A nanobody against the Fe-S cluster assembly protein IscX

The target is IscX from Planctomycetota: MGQDETFGWLDVELIGELLAQRHPTIDPLRVRFTQLRGLVEGLAGFVPDPEHPVNEKILETIQANWIEAKSDLRGGDEDDDGEE

The starting nanobody, numbered sequentially rather than by an antibody scheme: QVQLVESGGGLVQAGGSLRLSCAASGRASRLSTMGWFRQAPGKEREFVAAIRLNKGSTYYADSVKGRFTISRDNAKNTVYLQMNSLKPEDTAVYYCAASYRSIRLVSNPGKYSYWGQGTQVTVSS

Co-folded model of the target and the binder:
Amino acid sequence: MGQDETFGWLDVELIGELLAQRHPTIDPLRVRFTQLRGLVEGLAGFVPDPEHPVNEKILETIQANWIEAKSDLRGGDEDDDGEE
Amino acid sequence: QVQLVESGGGLVQAGGSLRLSCAASGRASRLSTMGWFRQAPGKEREFVAAIRLNKGSTYYADSVKGRFTISRDNAKNTVYLQMNSLKPEDTAVYYCAASYRSIRLVSNPGKYSYWGQGTQVTVSS
Repeated sequence: MGQDETFGWLDVELIGELLAQRHPTIDPLRVRFTQLRGLVEGLAGFVPDPEHPVNEKILETIQANWIEAKSDLRGGDEDDDGEE
Repeated sequence: QVQLVESGGGLVQAGGSLRLSCAASGRASRLSTMGWFRQAPGKEREFVAAIRLNKGSTYYADSVKGRFTISRDNAKNTVYLQMNSLKPEDTAVYYCAASYRSIRLVSNPGKYSYWGQGTQVTVSS
């Protein structure tokens, strides 16, 4: 098992990036927290730690990171690899 | 979580070279962007170089283009900064930074979630 490939609920920045990559068409603001939990649990490499259970603040943080990651993947601003 | 450890700093004469290393440990295999920033006394932290770890795309501040080269060894979760033709103006503490996000604005230090402790580079005239 690739231990450096697994992550859990506290890896909120990584989860946000993975959600943006895996679900590019889902609007994070329209996802209820019960649905969000299911999307995270479906990510490859996700392994929950019973000592760090999910809670509302973790889900809120994941949603915020998902929104920011989606903006970084979609936007073509300064420091973009491509020219206009 | 990720820990970053810089090495390779030191004192060098103008025109000389140094190679900095930044080793990432912990849950480092999924990092997407790594970069180097520097801060001289009394100045704000300044972007130096960045690399996208997947594609290998590199980015440089204008002040270091042609003199510095950022590179990676993904098997070791390590990035390097080769600094050639060093000038006294390059004297600073150099910081390694990293993020799981594929950062678009790589020159913005606020986009990076993980930072090293820094390594001093001093270039004497």

None of these binders has been made or tested; structures and binding effects alike are computed.

Trial 1. R52I+S107G changes the binder's R52, which grazes target D79 from CDR2, and S107, which has no steady contact from CDR3. Predicted binding suffers, so the starting design remains the incumbent. The variant has no reliable pose. Removing a positive charge beside the target's acidic tail may be the cost, though glycine could also loosen CDR3.

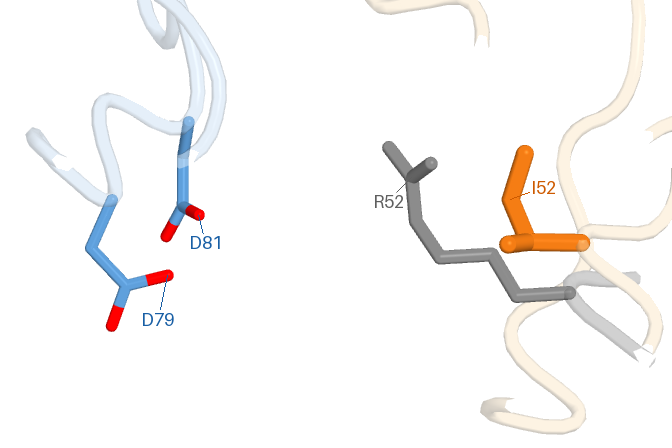
R52I near target D79 and D81, with the old side chain gray, the new one orange and target residues blue. In every panel, a dashed line is a polar contact in that particular model; the discussion ignores those that don't recur across predictions.

Trial 2. In R30Y+T58Y, the CDR1 arginine being replaced hydrogen-bonds to the backbone of target E5 and packs against F7 and L14; T58 has no stable partner. The variant is predicted to outperform the incumbent and takes its place. Y30 keeps those contacts and adds packing on target E5 and L18, while Y58 stays unengaged. The pose shifts, letting binder R52 and S102 hydrogen-bond to target D72 and E17, though Y100 leaves target E13. An aromatic ring plausibly suits the hydrophobic patch, but neither substitution is tested alone.

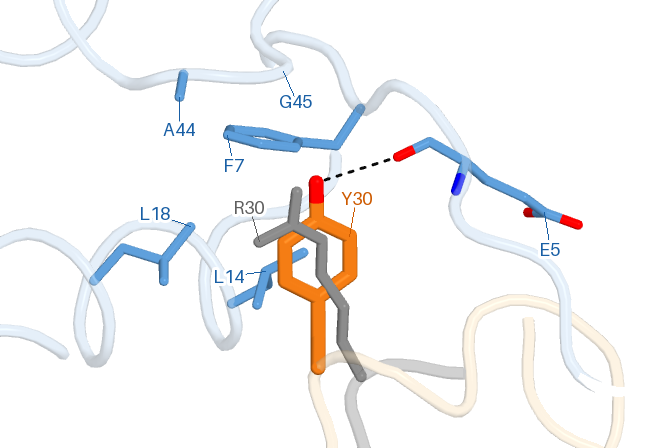
R30Y beside target E5, F7, L14 and L18.

Trial 3. S32G+S102E replaces CDR1 S32, hydrogen-bonded to target Q21, and CDR3 S102, whose backbone bonds to target E17. As modelled, the binder falls far short of the incumbent. No convincing pose emerges. Glutamate would likely repel target E17, and glycine lacks the hydroxyl that could serve Q21.

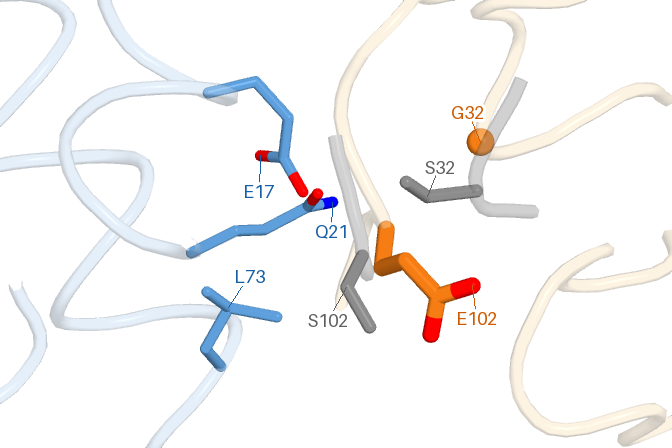
S32G and S102E with target E17, Q21 and L73.

Trial 4. Y30L+K55R exchanges the tyrosine lying across target E5, F7, L14 and L18, and a CDR2 lysine resting on target G76. Interaction is predicted to be strongly disfavoured. L30 reaches only E5 and L14 and loses the backbone hydrogen bond, while R55 adds a salt bridge to target D77. Leucine is probably too small to cover the patch, hydrophobic though it is.

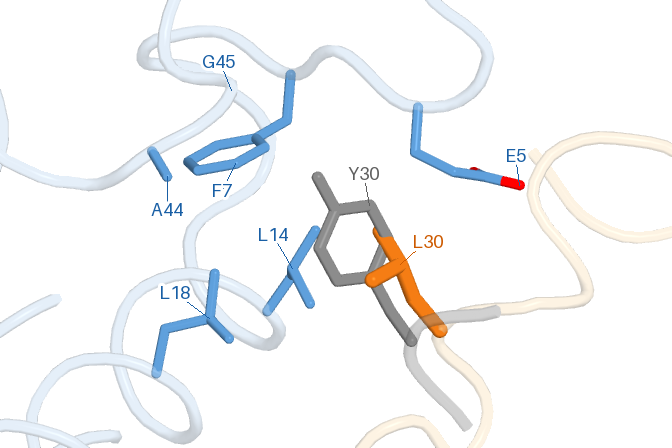
Y30L against target E5, F7, L14 and L18.

Trial 5. S102E+L105D puts acids at S102, the backbone partner of target E17, and at L105, a CDR3 residue without steady contact. This variant is expected to bind much less strongly. Its placement is uncertain, as with the previous E102 variant, which suggests repulsion between an acidified CDR3 and this acidic target.

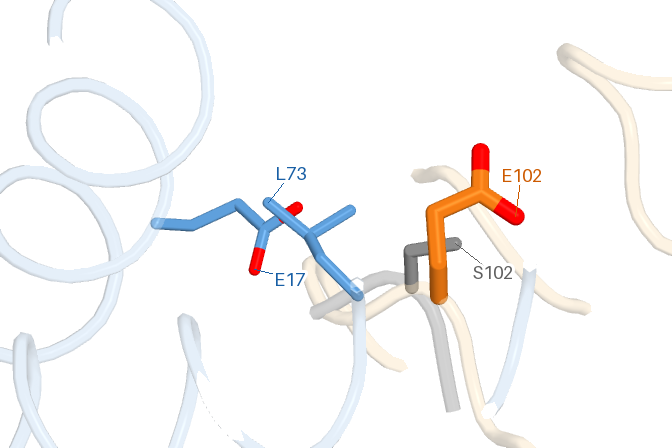
S102E near target E17 and L73.

Trial 6. R27V+Y30E alters CDR1, where R27 packs on target E5 and pairs with D11, and Y30 covers the hydrophobic patch. Predicted binding suffers badly. The model cannot place the binder with confidence. Valine cannot form the salt bridge, and glutamate would bring an acid to target F7, L14 and E5; either could be responsible.

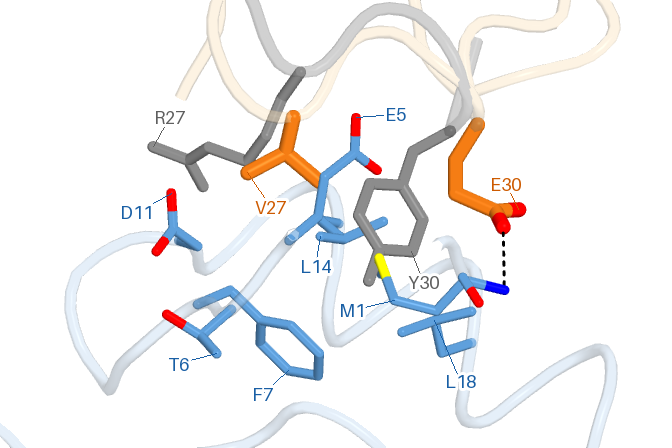
R27V and Y30E with target E5, F7, D11, L14 and L18.

Trial 7. Y100N+I103F changes CDR3 Y100, packed against target L14, and I103, which brushes target D72. The incumbent is predicted to remain much the better binder. The variant finds no dependable pose. Small, polar asparagine probably covers L14 poorly, although the bulk of F103 may also interfere.

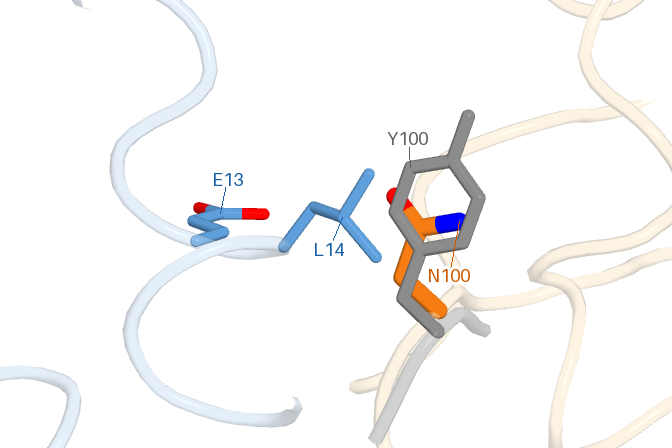
Y100N beside target E13 and L14.

Trial 8. Y30V+R52D replaces the tyrosine on the target's F7 patch and the arginine bonded to the backbone of target D72. The computed result is far below the incumbent. No pose is well defined. Valine would leave much of the patch uncovered, and aspartate reverses a charge near the acidic tail.

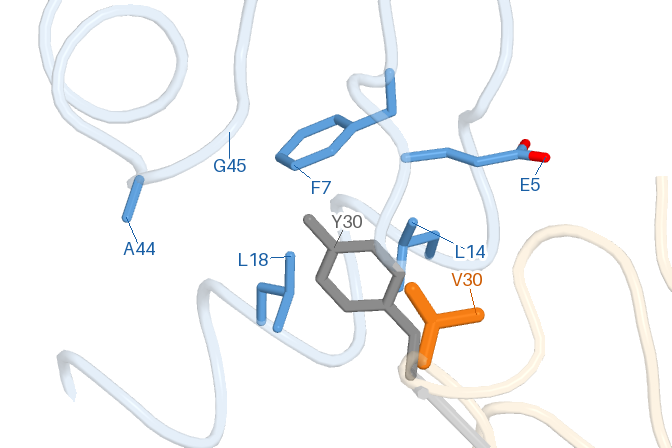
Y30V, laid onto the earlier design's pose, with target E5, F7, L14 and L18.

Trial 9. Y59H+Y100F changes CDR2 Y59, only just in reach of target E78 and D81, and Y100, which leans on target L14. Interaction is predicted to be favoured, and this becomes the incumbent. F100 keeps the L14 packing, H59 skims target E84, and binder R27 gains packing on target D4. The hydroxyl at 100 appears dispensable, but these modest changes do not clearly explain the gain.

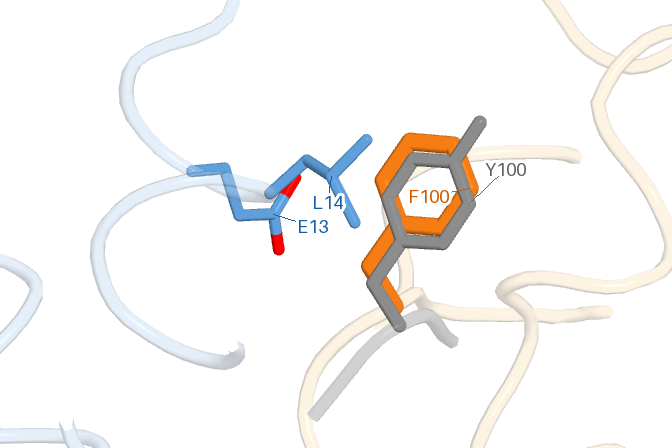
Y100F next to target E13 and L14.

Trial 10. S102R+L105R puts arginines at S102, backbone-bonded to target E17, and the unengaged L105. The model has this variant binding much less strongly. R102 packs on target L73 but loses the E17 bond, R105 finds no partner, and binder R101 loses packing on target A69 and D72. Adding positive charge seems insufficient in itself, even against an acidic surface.

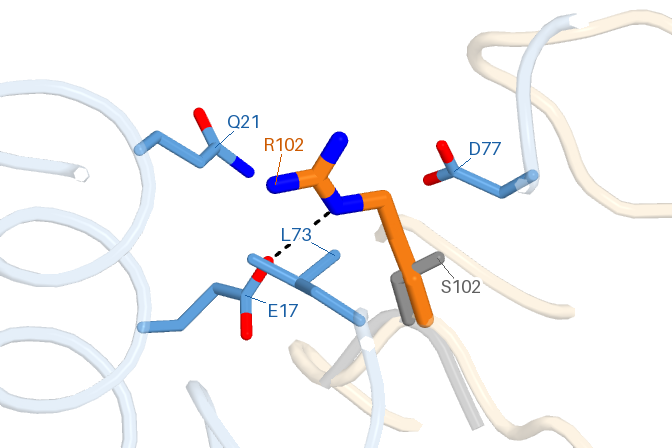
S102R among target E17, Q21, L73 and D77.

Trial 11. R27K+S102R again replaces the serine at target E17, along with R27, which packs on target D4 and F7, bonds to the T6 backbone and pairs with D11. Predicted binding improves, giving a new incumbent. K27 keeps T6 and F7 and packs against D11. R102 now forms a salt bridge with target E17 and lies along Q21 and L73, while binder R52 and K55 engage target D80. Arginine can thus suit position 102, which casts suspicion on L105R in trial 10, though K27 may also matter.

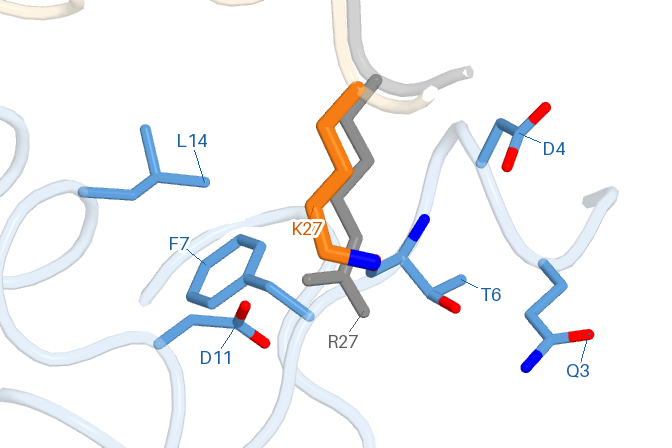
R27K with target D4, T6, F7 and D11.

Trial 12. R52N+I103V shortens R52, now salt-bridged to target D77 and D80 and bonded to the E78 backbone, and I103, which grazes D77. The incumbent is predicted to stay the better binder. Neither new residue holds a contact, and binder K55 and S57 also lose their bonds to the tail. As with isoleucine and aspartate, the inference is that position 52 needs a long, positive side chain.

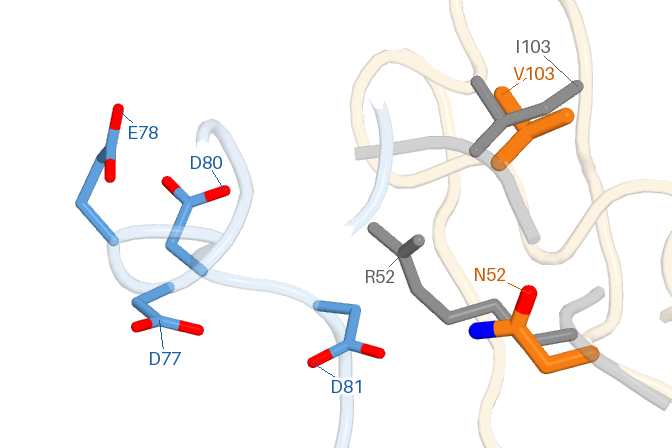
R52N and I103V near target D77, E78, D80 and D81.

Trial 13. H59Y+R101S changes H59, now bonded to and packed on target D79 and D81, and CDR3 R101, which bonds to target N65 and forms salt bridges with E68 and D72. The variant underperforms by a wide predicted margin. The pose shifts, S101 scarcely reaches target E17 and D72, and Y59 retains only packing on D81. Since earlier incumbents tolerated Y59, the lost arginine is the likelier cause.

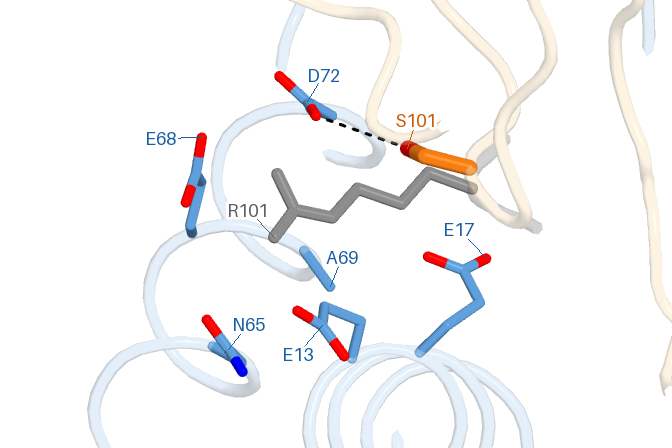
R101S with target E17, N65, E68 and D72.

Trial 14. K27Y+R101H puts rings in place of K27, which meets target T6, F7 and D11, and R101, paired with target E68 and D72. Interaction is expected to be heavily disfavoured. The binding geometry is unresolved. Both sites lose a positive charge, and histidine, shorter and mostly neutral, probably replaces R101 poorly.

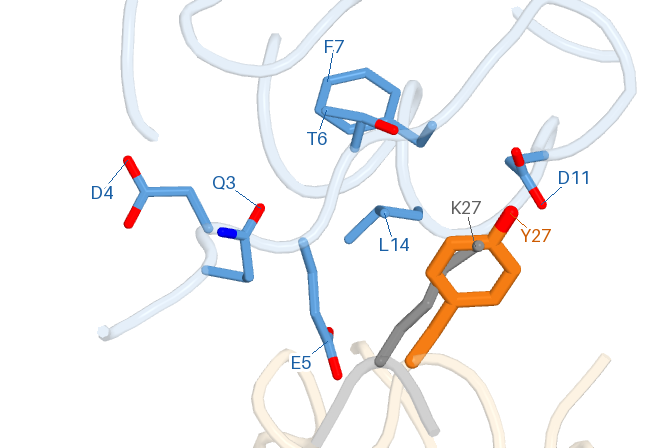
K27Y beside target D4, T6, F7 and D11.

Trial 15. G26V+R102A changes CDR1 G26, at the fringe of target D4, and R102, which engages target E17, Q21 and L73. This variant is predicted to bind far less strongly. A102 makes only glancing contacts, V26 has no steady partner, and binder K27 trades its bond to target T6 for a salt bridge with D11. Alanine likely lacks the reach and charge for this site, though valine may also distort CDR1.

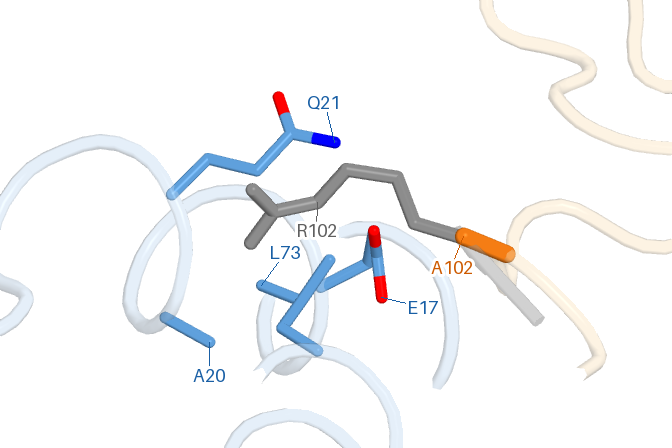
R102A with target E17, Q21 and L73.

Trial 16. Y30V+S113A replaces the tyrosine on target F7, L14 and L18, and the CDR3 serine hydrogen-bonded to target E13. Modelled binding suffers greatly. No trustworthy pose results. The recurrence with V30 points to the uncovered patch, but the missing serine hydroxyl may contribute.

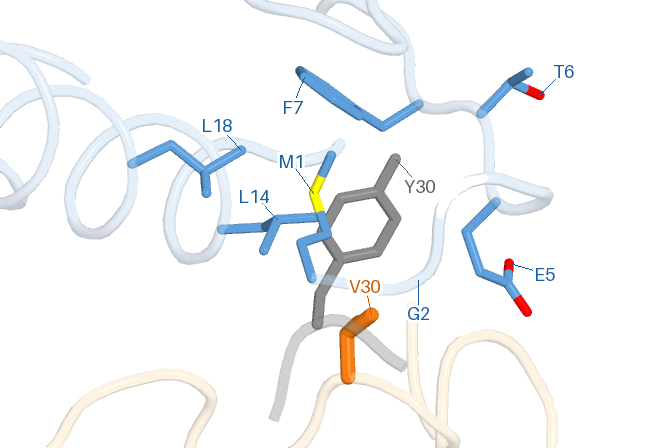
Y30V facing target E5, F7, L14 and L18.

Trial 17. N54K+I103L changes CDR2 N54, which has no steady contact, and I103, barely reaching target D77. The incumbent is predicted to be outperformed, and both substitutions are kept. K54 has no partner either, and L103 only brushes target D72 and D77. Binder R52 moves from target D80 to D79, and R102 gains a backbone bond to target E17. Long-range attraction or a reseated CDR3 could help, but the new side chains' contacts do not explain the result.

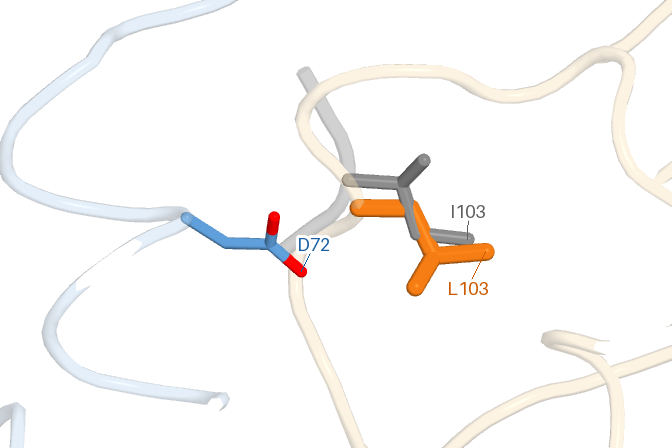
I103L near target D72.

That last incumbent is the best design overall, predicted to bind far better than the start and with a confidently modelled interface. It carries R27K+R30Y+N54K+T58Y+Y59H+Y100F+S102R+I103L.

Its sequence: QVQLVESGGGLVQAGGSLRLSCAASGKASYLSTMGWFRQAPGKEREFVAAIRLKKGSYHYADSVKGRFTISRDNAKNTVYLQMNSLKPEDTAVYYCAASFRRLRLVSNPGKYSYWGQGTQVTVSS

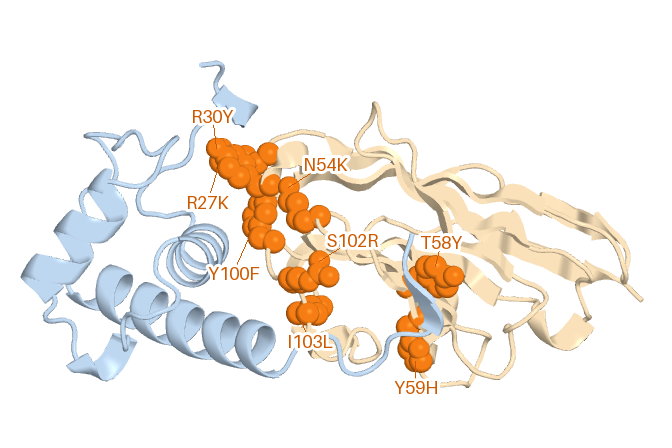
The final complex, with the target pale blue, the binder pale orange and side chains that differ from the start as orange spheres.

The predictions favor aromatic cover for the target's hydrophobic patch: tyrosine at binder position 30 over F7, L14 and L18, and phenylalanine at 100 against L14. Around that, they favor long basic side chains, with binder K27 beside target D11, R101 at E68 and D72, and R102 between E17, L73 and D77. Binder S99 and S113 supply hydrogen bonds to target E13.

The target's acidic tail is held by salt bridges from binder R52 and R104 and the framework's K65 and R72, along with packing and hydrogen bonds from Y58 and H59. These contacts vary between models, so positive charge there is a safer lesson than any exact pairing.

The predictions argue against smaller side chains at binder position 30, losing the ring at 100, removing the charge at 27, 52, 101 or 102, and adding acids to the binding loops. Because substitutions always came in pairs, each single-position preference remains an inference.